# Shaping a minibinder around a phenylalanine

A phenylalanine projects from a helix of our target, a DUF4219 domain-containing protein from *Phytophthora infestans*, and offers its ring to an 82-residue helical minibinder. All structures and outcomes here are computed, not measured.

Target: MNFNGKNYAPWKARIKTLLQAKRLWGIVTRTELPPRRDARPDVVDSFWSREHEATAFLMTTLSDEMVIAVSNKTCAYEIFELLEKTYEPRNWGSLCALREQFVTLN

Starting binder: SSEFKKQLKALSKEDLKELIQIVLLEAASDPDFYENMKNGGLDPAKELYKVAKEYYEENAKDDKELKQILKLFKKLIKKLKQ

The predicted pose of the binder on its target:
Amino acid sequence: MNFNGKNYAPWKARIKTLLQAKRLWGIVTRTELPPRRDARPDVVDSFWSREHEATAFLMTTLSDEMVIAVSNKTCAYEIFELLEKTYEPRNWGSLCALREQFVTLN
Amino acid sequence: SSEFKKQLKALSKEDLKELIQIVLLEAASDPDFYENMKNGGLDPAKELYKVAKEYYEENAKDDKELKQILKLFKKLIKKLKQ
Repeated sequence: MNFNGKNYAPWKARIKTLLQAKRLWGIVTRTELPPRRDARPDVVDSFWSREHEATAFLMTTLSDEMVIAVSNKTCAYEIFELLEKTYEPRNWGSLCALREQFVTLN
Repeated sequence: SSEFKKQLKALSKEDLKELIQIVLLEAASDPDFYENMKNGGLDPAKELYKVAKEYYEENAKDDKELKQILKLFKKLIKKLKQ
């Protein structure tokens, strides 16, 4: 299911299920933490290979314009954190009033 | 407005970056948000860019992420003018 800016809840539920089935969801949420830099090279390489796979899955659900908009992010955790901050209603908090300035017809 | 500019200048660097990123992402993902921004939000967008660019040049030249999101936001403003 592709994300369209208005389907966050069902999109999240579906992507979570898919990534859990591939054992990648822990990487996205950081319940499985990156290894220390001094860990064995094969452990480090395996983790980051799986992390890149998770990033690829997330990116395939986003439009071209959204991919560009998150292009400053480097991993699935950062991309998902930004999506959650943007589309989870309570995360706007104090920025809500400022957001309204960009869409208010004056 | 001068109140909006004052609110922007009061934001922490991290809140300023977050606001820019949220606006970029909403504009990219939601056609209604984009159209409303084009019709009513261009001046606030220009103000956010000005405040953030000035902050970057004076205080945050080492912040590569802020540099990148400012580049993206400038492109959005150019697109909205069309």

That ring is target F102. Each mutant is compared with the parent, the best design so far, and mutations carry forward only where stated.

## I22F and I69R

Binder I22 rests against target W92, and I69 against target N72. With this pair, predicted binding goes down. No reliable pose emerges, so contacts cannot tell us whether bulk or charge is responsible.

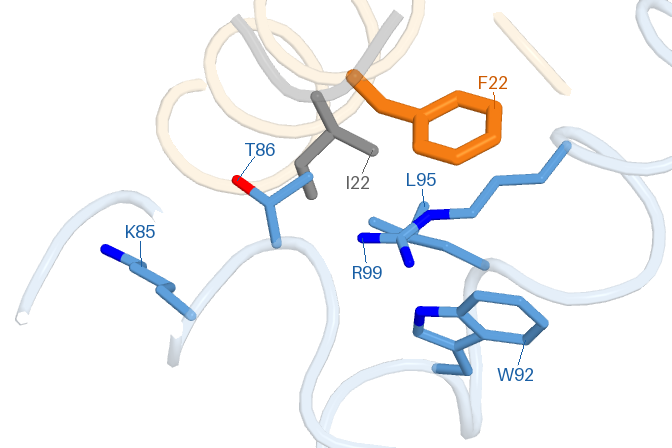
I22F, with the old side chain gray, the new orange, and target K85, T86, W92, L95 and R99 blue. The close-ups each come from a single predicted structure, whose polar contacts are dashed; the description keeps to bonds found in a majority of the models.

## Q21N and I69E

Binder Q21 hydrogen-bonds to target N72 and K73 and touches L82; binder I69 also meets N72. Swapped into the parent, these mutations impair predicted binding. The pose is uncertain, though shorter asparagine may fail to reach glutamine's partners.

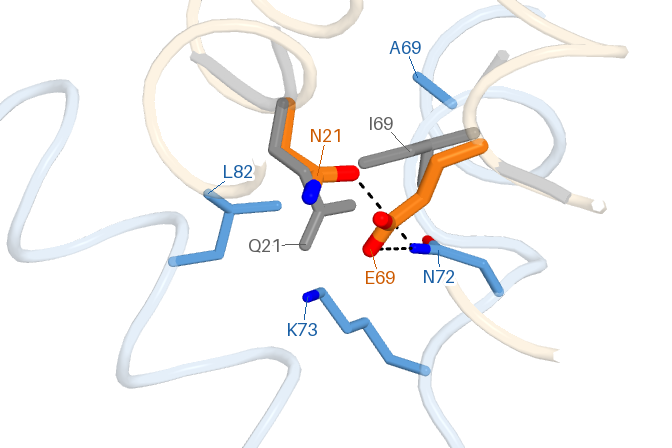
Q21N and I69E beside target A69, N72, K73 and L82.

## L24A, G41F and L72R

Binder L24 grazes target A69, G41 grazes target Q101 and F102, and L72 grazes target I68, A69 and S71. In sum, the prediction is a setback. Without a dependable pose, the cause stays open.

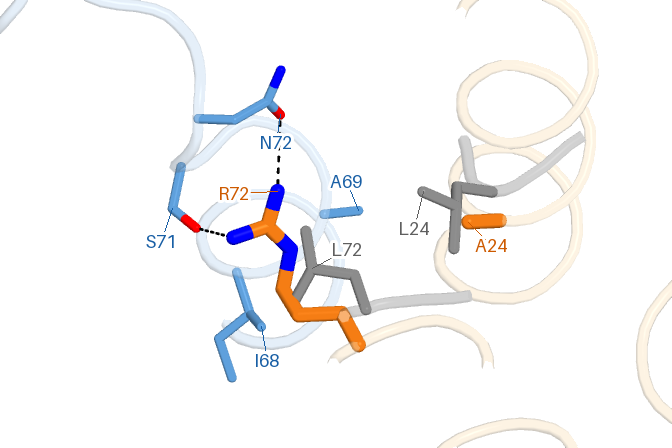
L72R and L24A near target I68, A69, S71 and N72.

## A28V, M37V and L72M

Binder A28 contacts target E65 and M66, M37 meets target F102, and L72 skims target A69. Against the target, these mutations make for an essentially unchanged binder in the prediction. Both valines keep the old partners and M72 settles against target A69 and N72, suggesting tolerance for modest nonpolar exchanges.

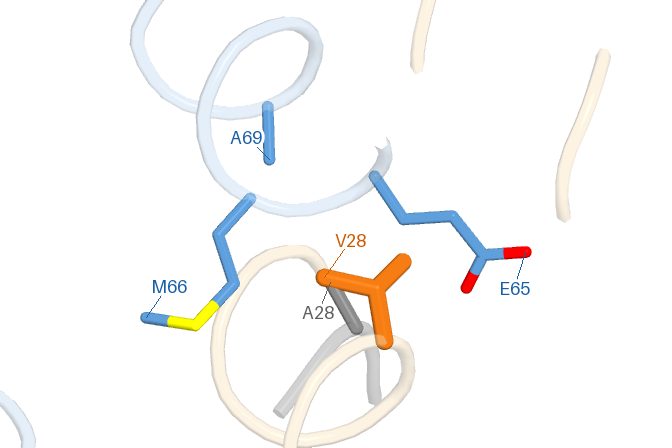
A28V beside target E65, M66 and A69.

## L19I and F33Q

Binder L19 touches target L98, while F33 lies against target R99 and V103. The mutant's predicted affinity is roughly maintained. I19 adds target R99 and F102; Q33 keeps V103 and hydrogen-bonds to the target's T104 backbone. These gains may offset losing the ring.

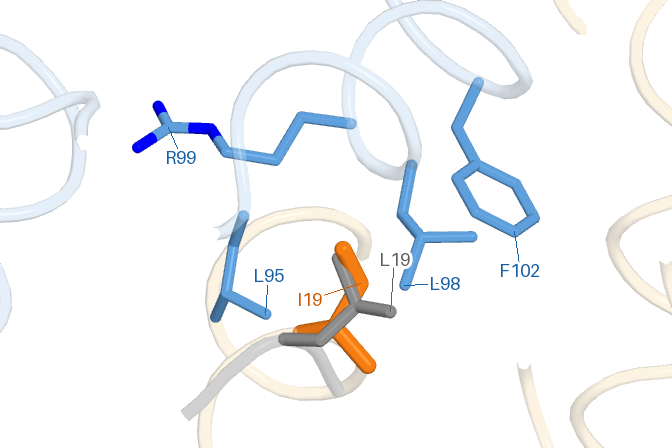
L19I among target L95, L98, R99 and F102.

## E26Q and E65D

Binder E26 touches target T86 and forms a salt bridge with R99. Binder E65 hydrogen-bonds to target N72 and pairs with K73. The mutant complex is predicted to be far tighter, and both mutations carry forward.

Q26 keeps target T86 and D65 keeps the N72 hydrogen bond, but both salt bridges disappear. One possible explanation is that burying a carboxylate at binder position 26 costs more in lost hydration than its salt bridge repays, although neither mutation is tested alone.

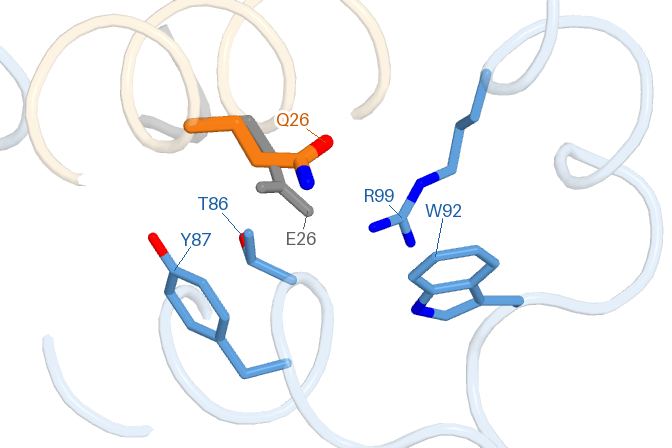
E26Q among target T86, Y87, W92 and R99.

## Q7E, V23L and M37I

Binder Q7 leans on target L98, and V23 and M37 on target F102. Here predicted binding stays about level. Each replacement retains its partner, which may explain the indifference.

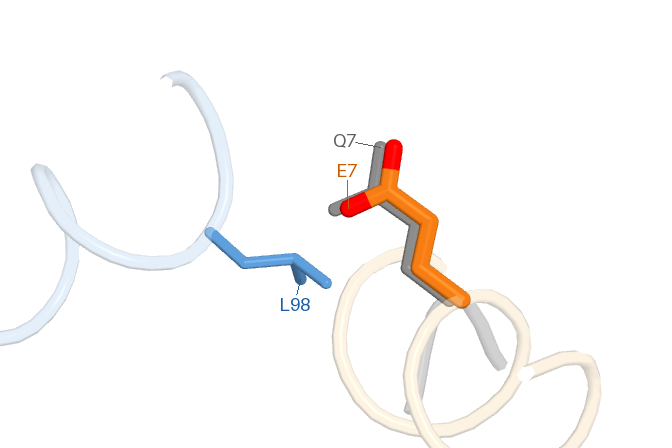
Q7E beside target L98.

## V23L, L24I and G40N

Binder V23 contacts target F102, whereas L24 only brushes target A69, and G40 target L105 and N106. Introduced into the parent, the mutations boost predicted binding and are kept.

L23 stays on target F102, while I24 and N40 make fuller contact with target A69 and L105, respectively. Closing these gaps plausibly helps, since V23L also appears in the preceding neutral mutant.

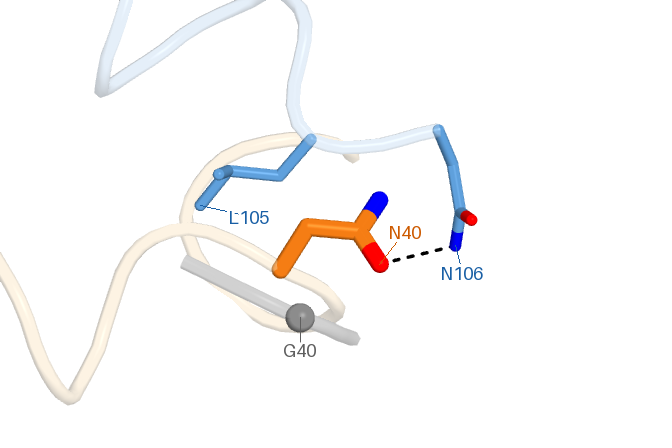
G40N near target L105 and N106.

## L8W, L48F and D65Y

Binder L8 touches target L98, L48 touches target F102, and D65 hydrogen-bonds to target N72. The computed verdict is a large setback.

W8 hydrogen-bonds to target Q101, Y65 bonds to the target's A69 backbone, and F48 keeps target F102. However, binder F4 loses target L98 and F102. The larger rings may disrupt existing packing even as they make new bonds.

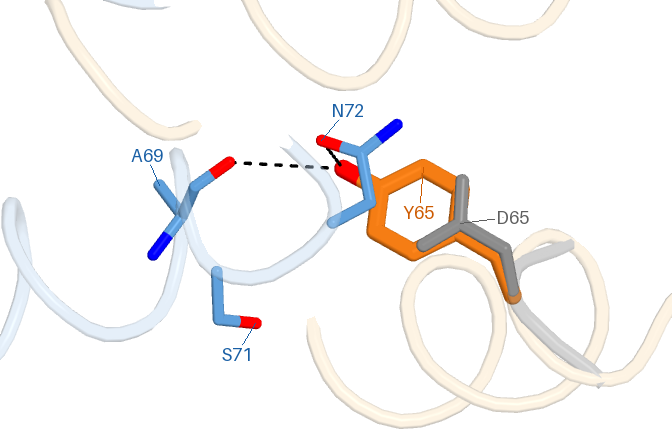
D65Y near target A69, S71 and N72, with the old binder laid onto the new pose.

## E18Y and I22N

Binder E18 forms a salt bridge with target K85 and touches L95; binder I22 now nestles among target K85, T86 and R99. This pair makes for a far worse predicted binder.

Y18 trades the salt bridge for a hydrogen bond to the K85 backbone. N22 touches target W92 and hydrogen-bonds to R99, and binder L19 loses target L98. The polar bonds probably cannot replace the lost charge pairing and nonpolar packing.

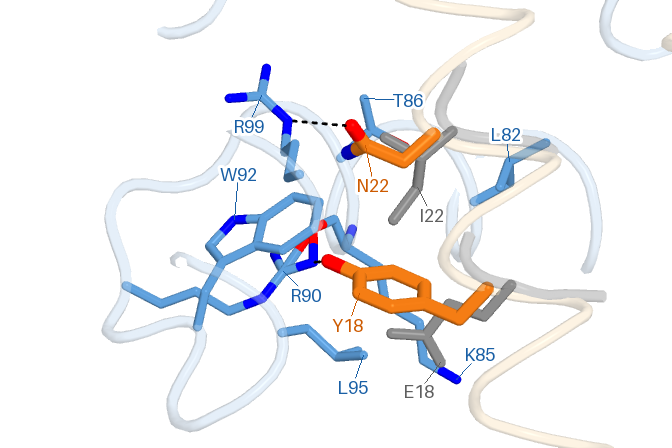
I22N and E18Y among target K85, T86, W92, L95 and R99.

## F4N, D15F and I22S

Binder F4 covers target L98, Q101 and F102, D15 meets target L95, and I22 meets target K85, T86 and R99. The mutant's predicted affinity decreases.

N4 merely grazes target L105, F15 reaches target L95 and L98, and S22 hydrogen-bonds to target R99 but leaves K85. The added ring apparently fails to compensate for the hydrophobic side chains removed.

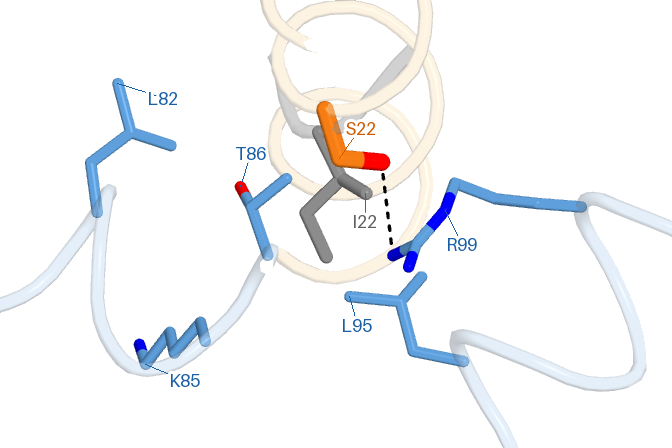
I22S among target L82, K85, T86, L95 and R99.

## L25A, Q26G and A45R

Binder L25 sits against target M66, L82 and L83, Q26 against target T86 and Y87, and A45 against target F102. The complex is expected to be far looser than the parent's.

No trustworthy pose is available. Alanine could leave a cavity, glycine could weaken the helix, and arginine could crowd target F102.

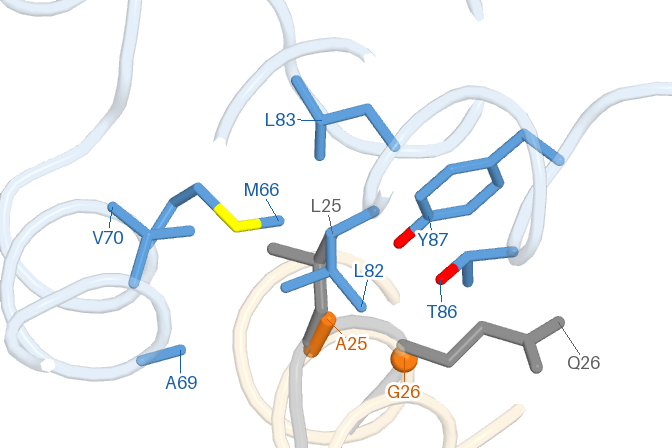
L25A and Q26G near target M66, L82, L83, T86 and Y87.

## I24L and Q26E

Both mutations restore starting residues. Binder I24 contacts target A69, and Q26 contacts target T86 and Y87. With these reversions, predicted binding goes down.

L24 scarcely reaches target A69, while E26 regains its salt bridge with target R99. Again the design with that bridge fares worse, consistent with a cost for burying charge, though looser packing at position 24 may contribute.

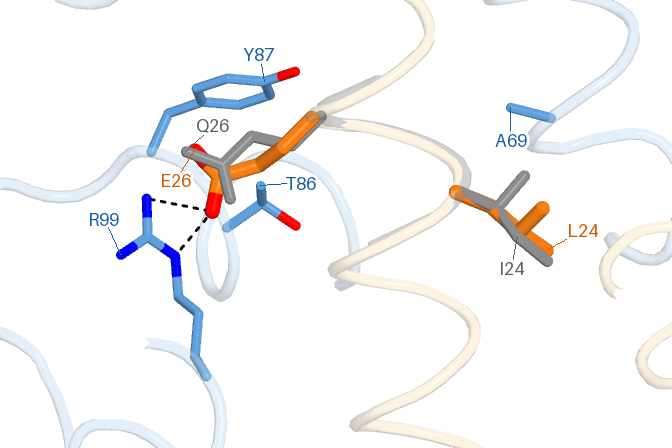
Q26E and I24L beside target A69, T86, Y87 and R99.

## E18D, G41S and P44K

Binder E18 pairs with target K85, G41 skims target F102 and L105, and P44 touches target F102. Placed in the parent, the mutations strengthen predicted binding and carry forward.

D18 preserves the salt bridge, S41 contacts target F102, and K44 spans target Q101 and F102. Binder F33 also gains contact with F102, and binder N36 hydrogen-bonds to its backbone. A snugger enclosure of the ring may explain the gain.

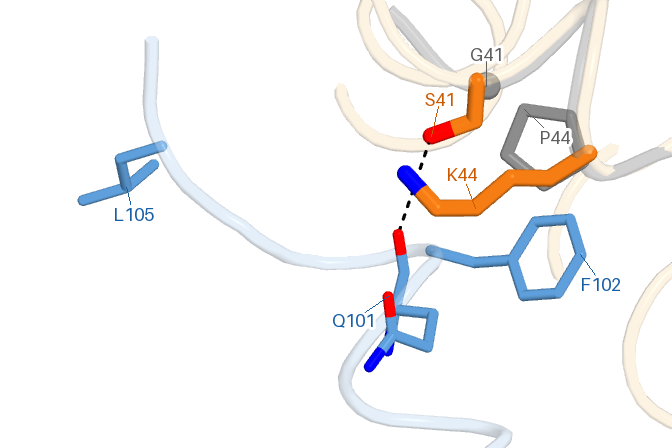
P44K and G41S near target Q101, F102 and L105.

## D30E and L72M

Binder D30, in a loop, begins the series paired with target K6; binder L72 lightly brushes target I68, A69, S71 and N72. In sum, the prediction is an improvement, and this mutant becomes the parent.

The longer E30 reaches target G5 and hydrogen-bonds to Y87, while M72 lies against target A69 and N72. Because L72M makes those same contacts in an earlier neutral mutant, D30E may matter more, but the backgrounds differ.

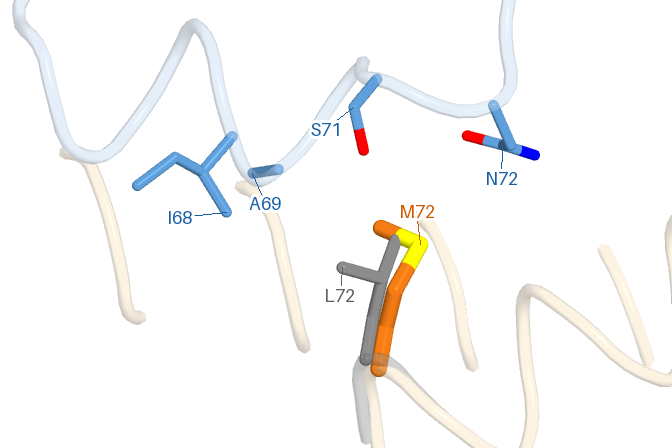
L72M beside target I68, A69, S71 and N72.

## Q21E, S41P and K44R

Binder Q21 hydrogen-bonds to target N72 and the A69 backbone. Binder S41 touches target F102, and K44 touches target Q101 and F102. The mutant's computed affinity falls.

E21 gains a salt bridge with target K73 but loses the backbone bond, as expected when a carboxylate replaces an amide donor. R44 adds hydrogen bonding to target Q101, and P41 keeps target F102. The missing donor, or proline straining its helix, could outweigh the gains.

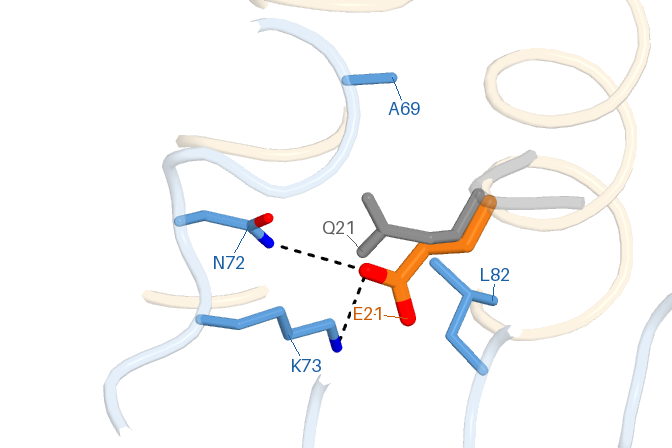
Q21E among target A69, N72, K73 and L82.

## What this target wants

The best design is the parent established by D30E and L72M, which also carries E18D, V23L, L24I, E26Q, G40N, G41S, P44K and E65D. It is predicted to bind far better than the start, with a confidently modelled interface.

Final binder: SSEFKKQLKALSKEDLKDLIQILILQAASEPDFYENMKNNSLDKAKELYKVAKEYYEENAKDDKDLKQILKMFKKLIKKLKQ

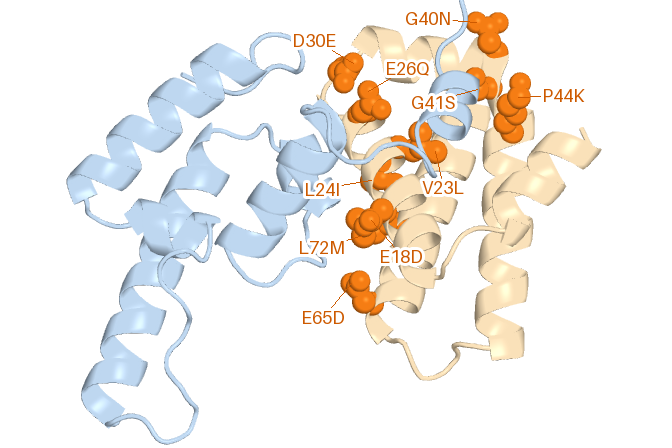
The final complex, with the target pale blue, the binder pale orange, and side chains that differ from the start as orange spheres.

The predictions favor close nonpolar packing. Binder F4, L8, L19, L23, F33 and M37 cover the target's L98 and F102 patch, with S41 and K44 alongside. Binder L25 fills the surface at target M66, L82 and L83, while I24 and M72 meet target A69. Isoleucine suits binder position 22, where mutants carrying phenylalanine, asparagine or serine all fare worse.

Around this packing, the predictions favor neutral amides at binder positions 21 and 26, with Q26 finally hydrogen-bonding to target R99. They favor acids of suitable length elsewhere: aspartate at 18 for target K85, glutamate at 30 for target Y87, and aspartate at 65 for target N72.

Since the mutations come in groups, these individual preferences remain inferences. The predictions argue against shrinking binder F4 or L25, placing aromatics together at 8, 48 and 65, adding charge at 69, or introducing glycine or proline into the contacting helices. Above all, they warn against accepting a new salt bridge or hydrogen bond without checking what it displaces.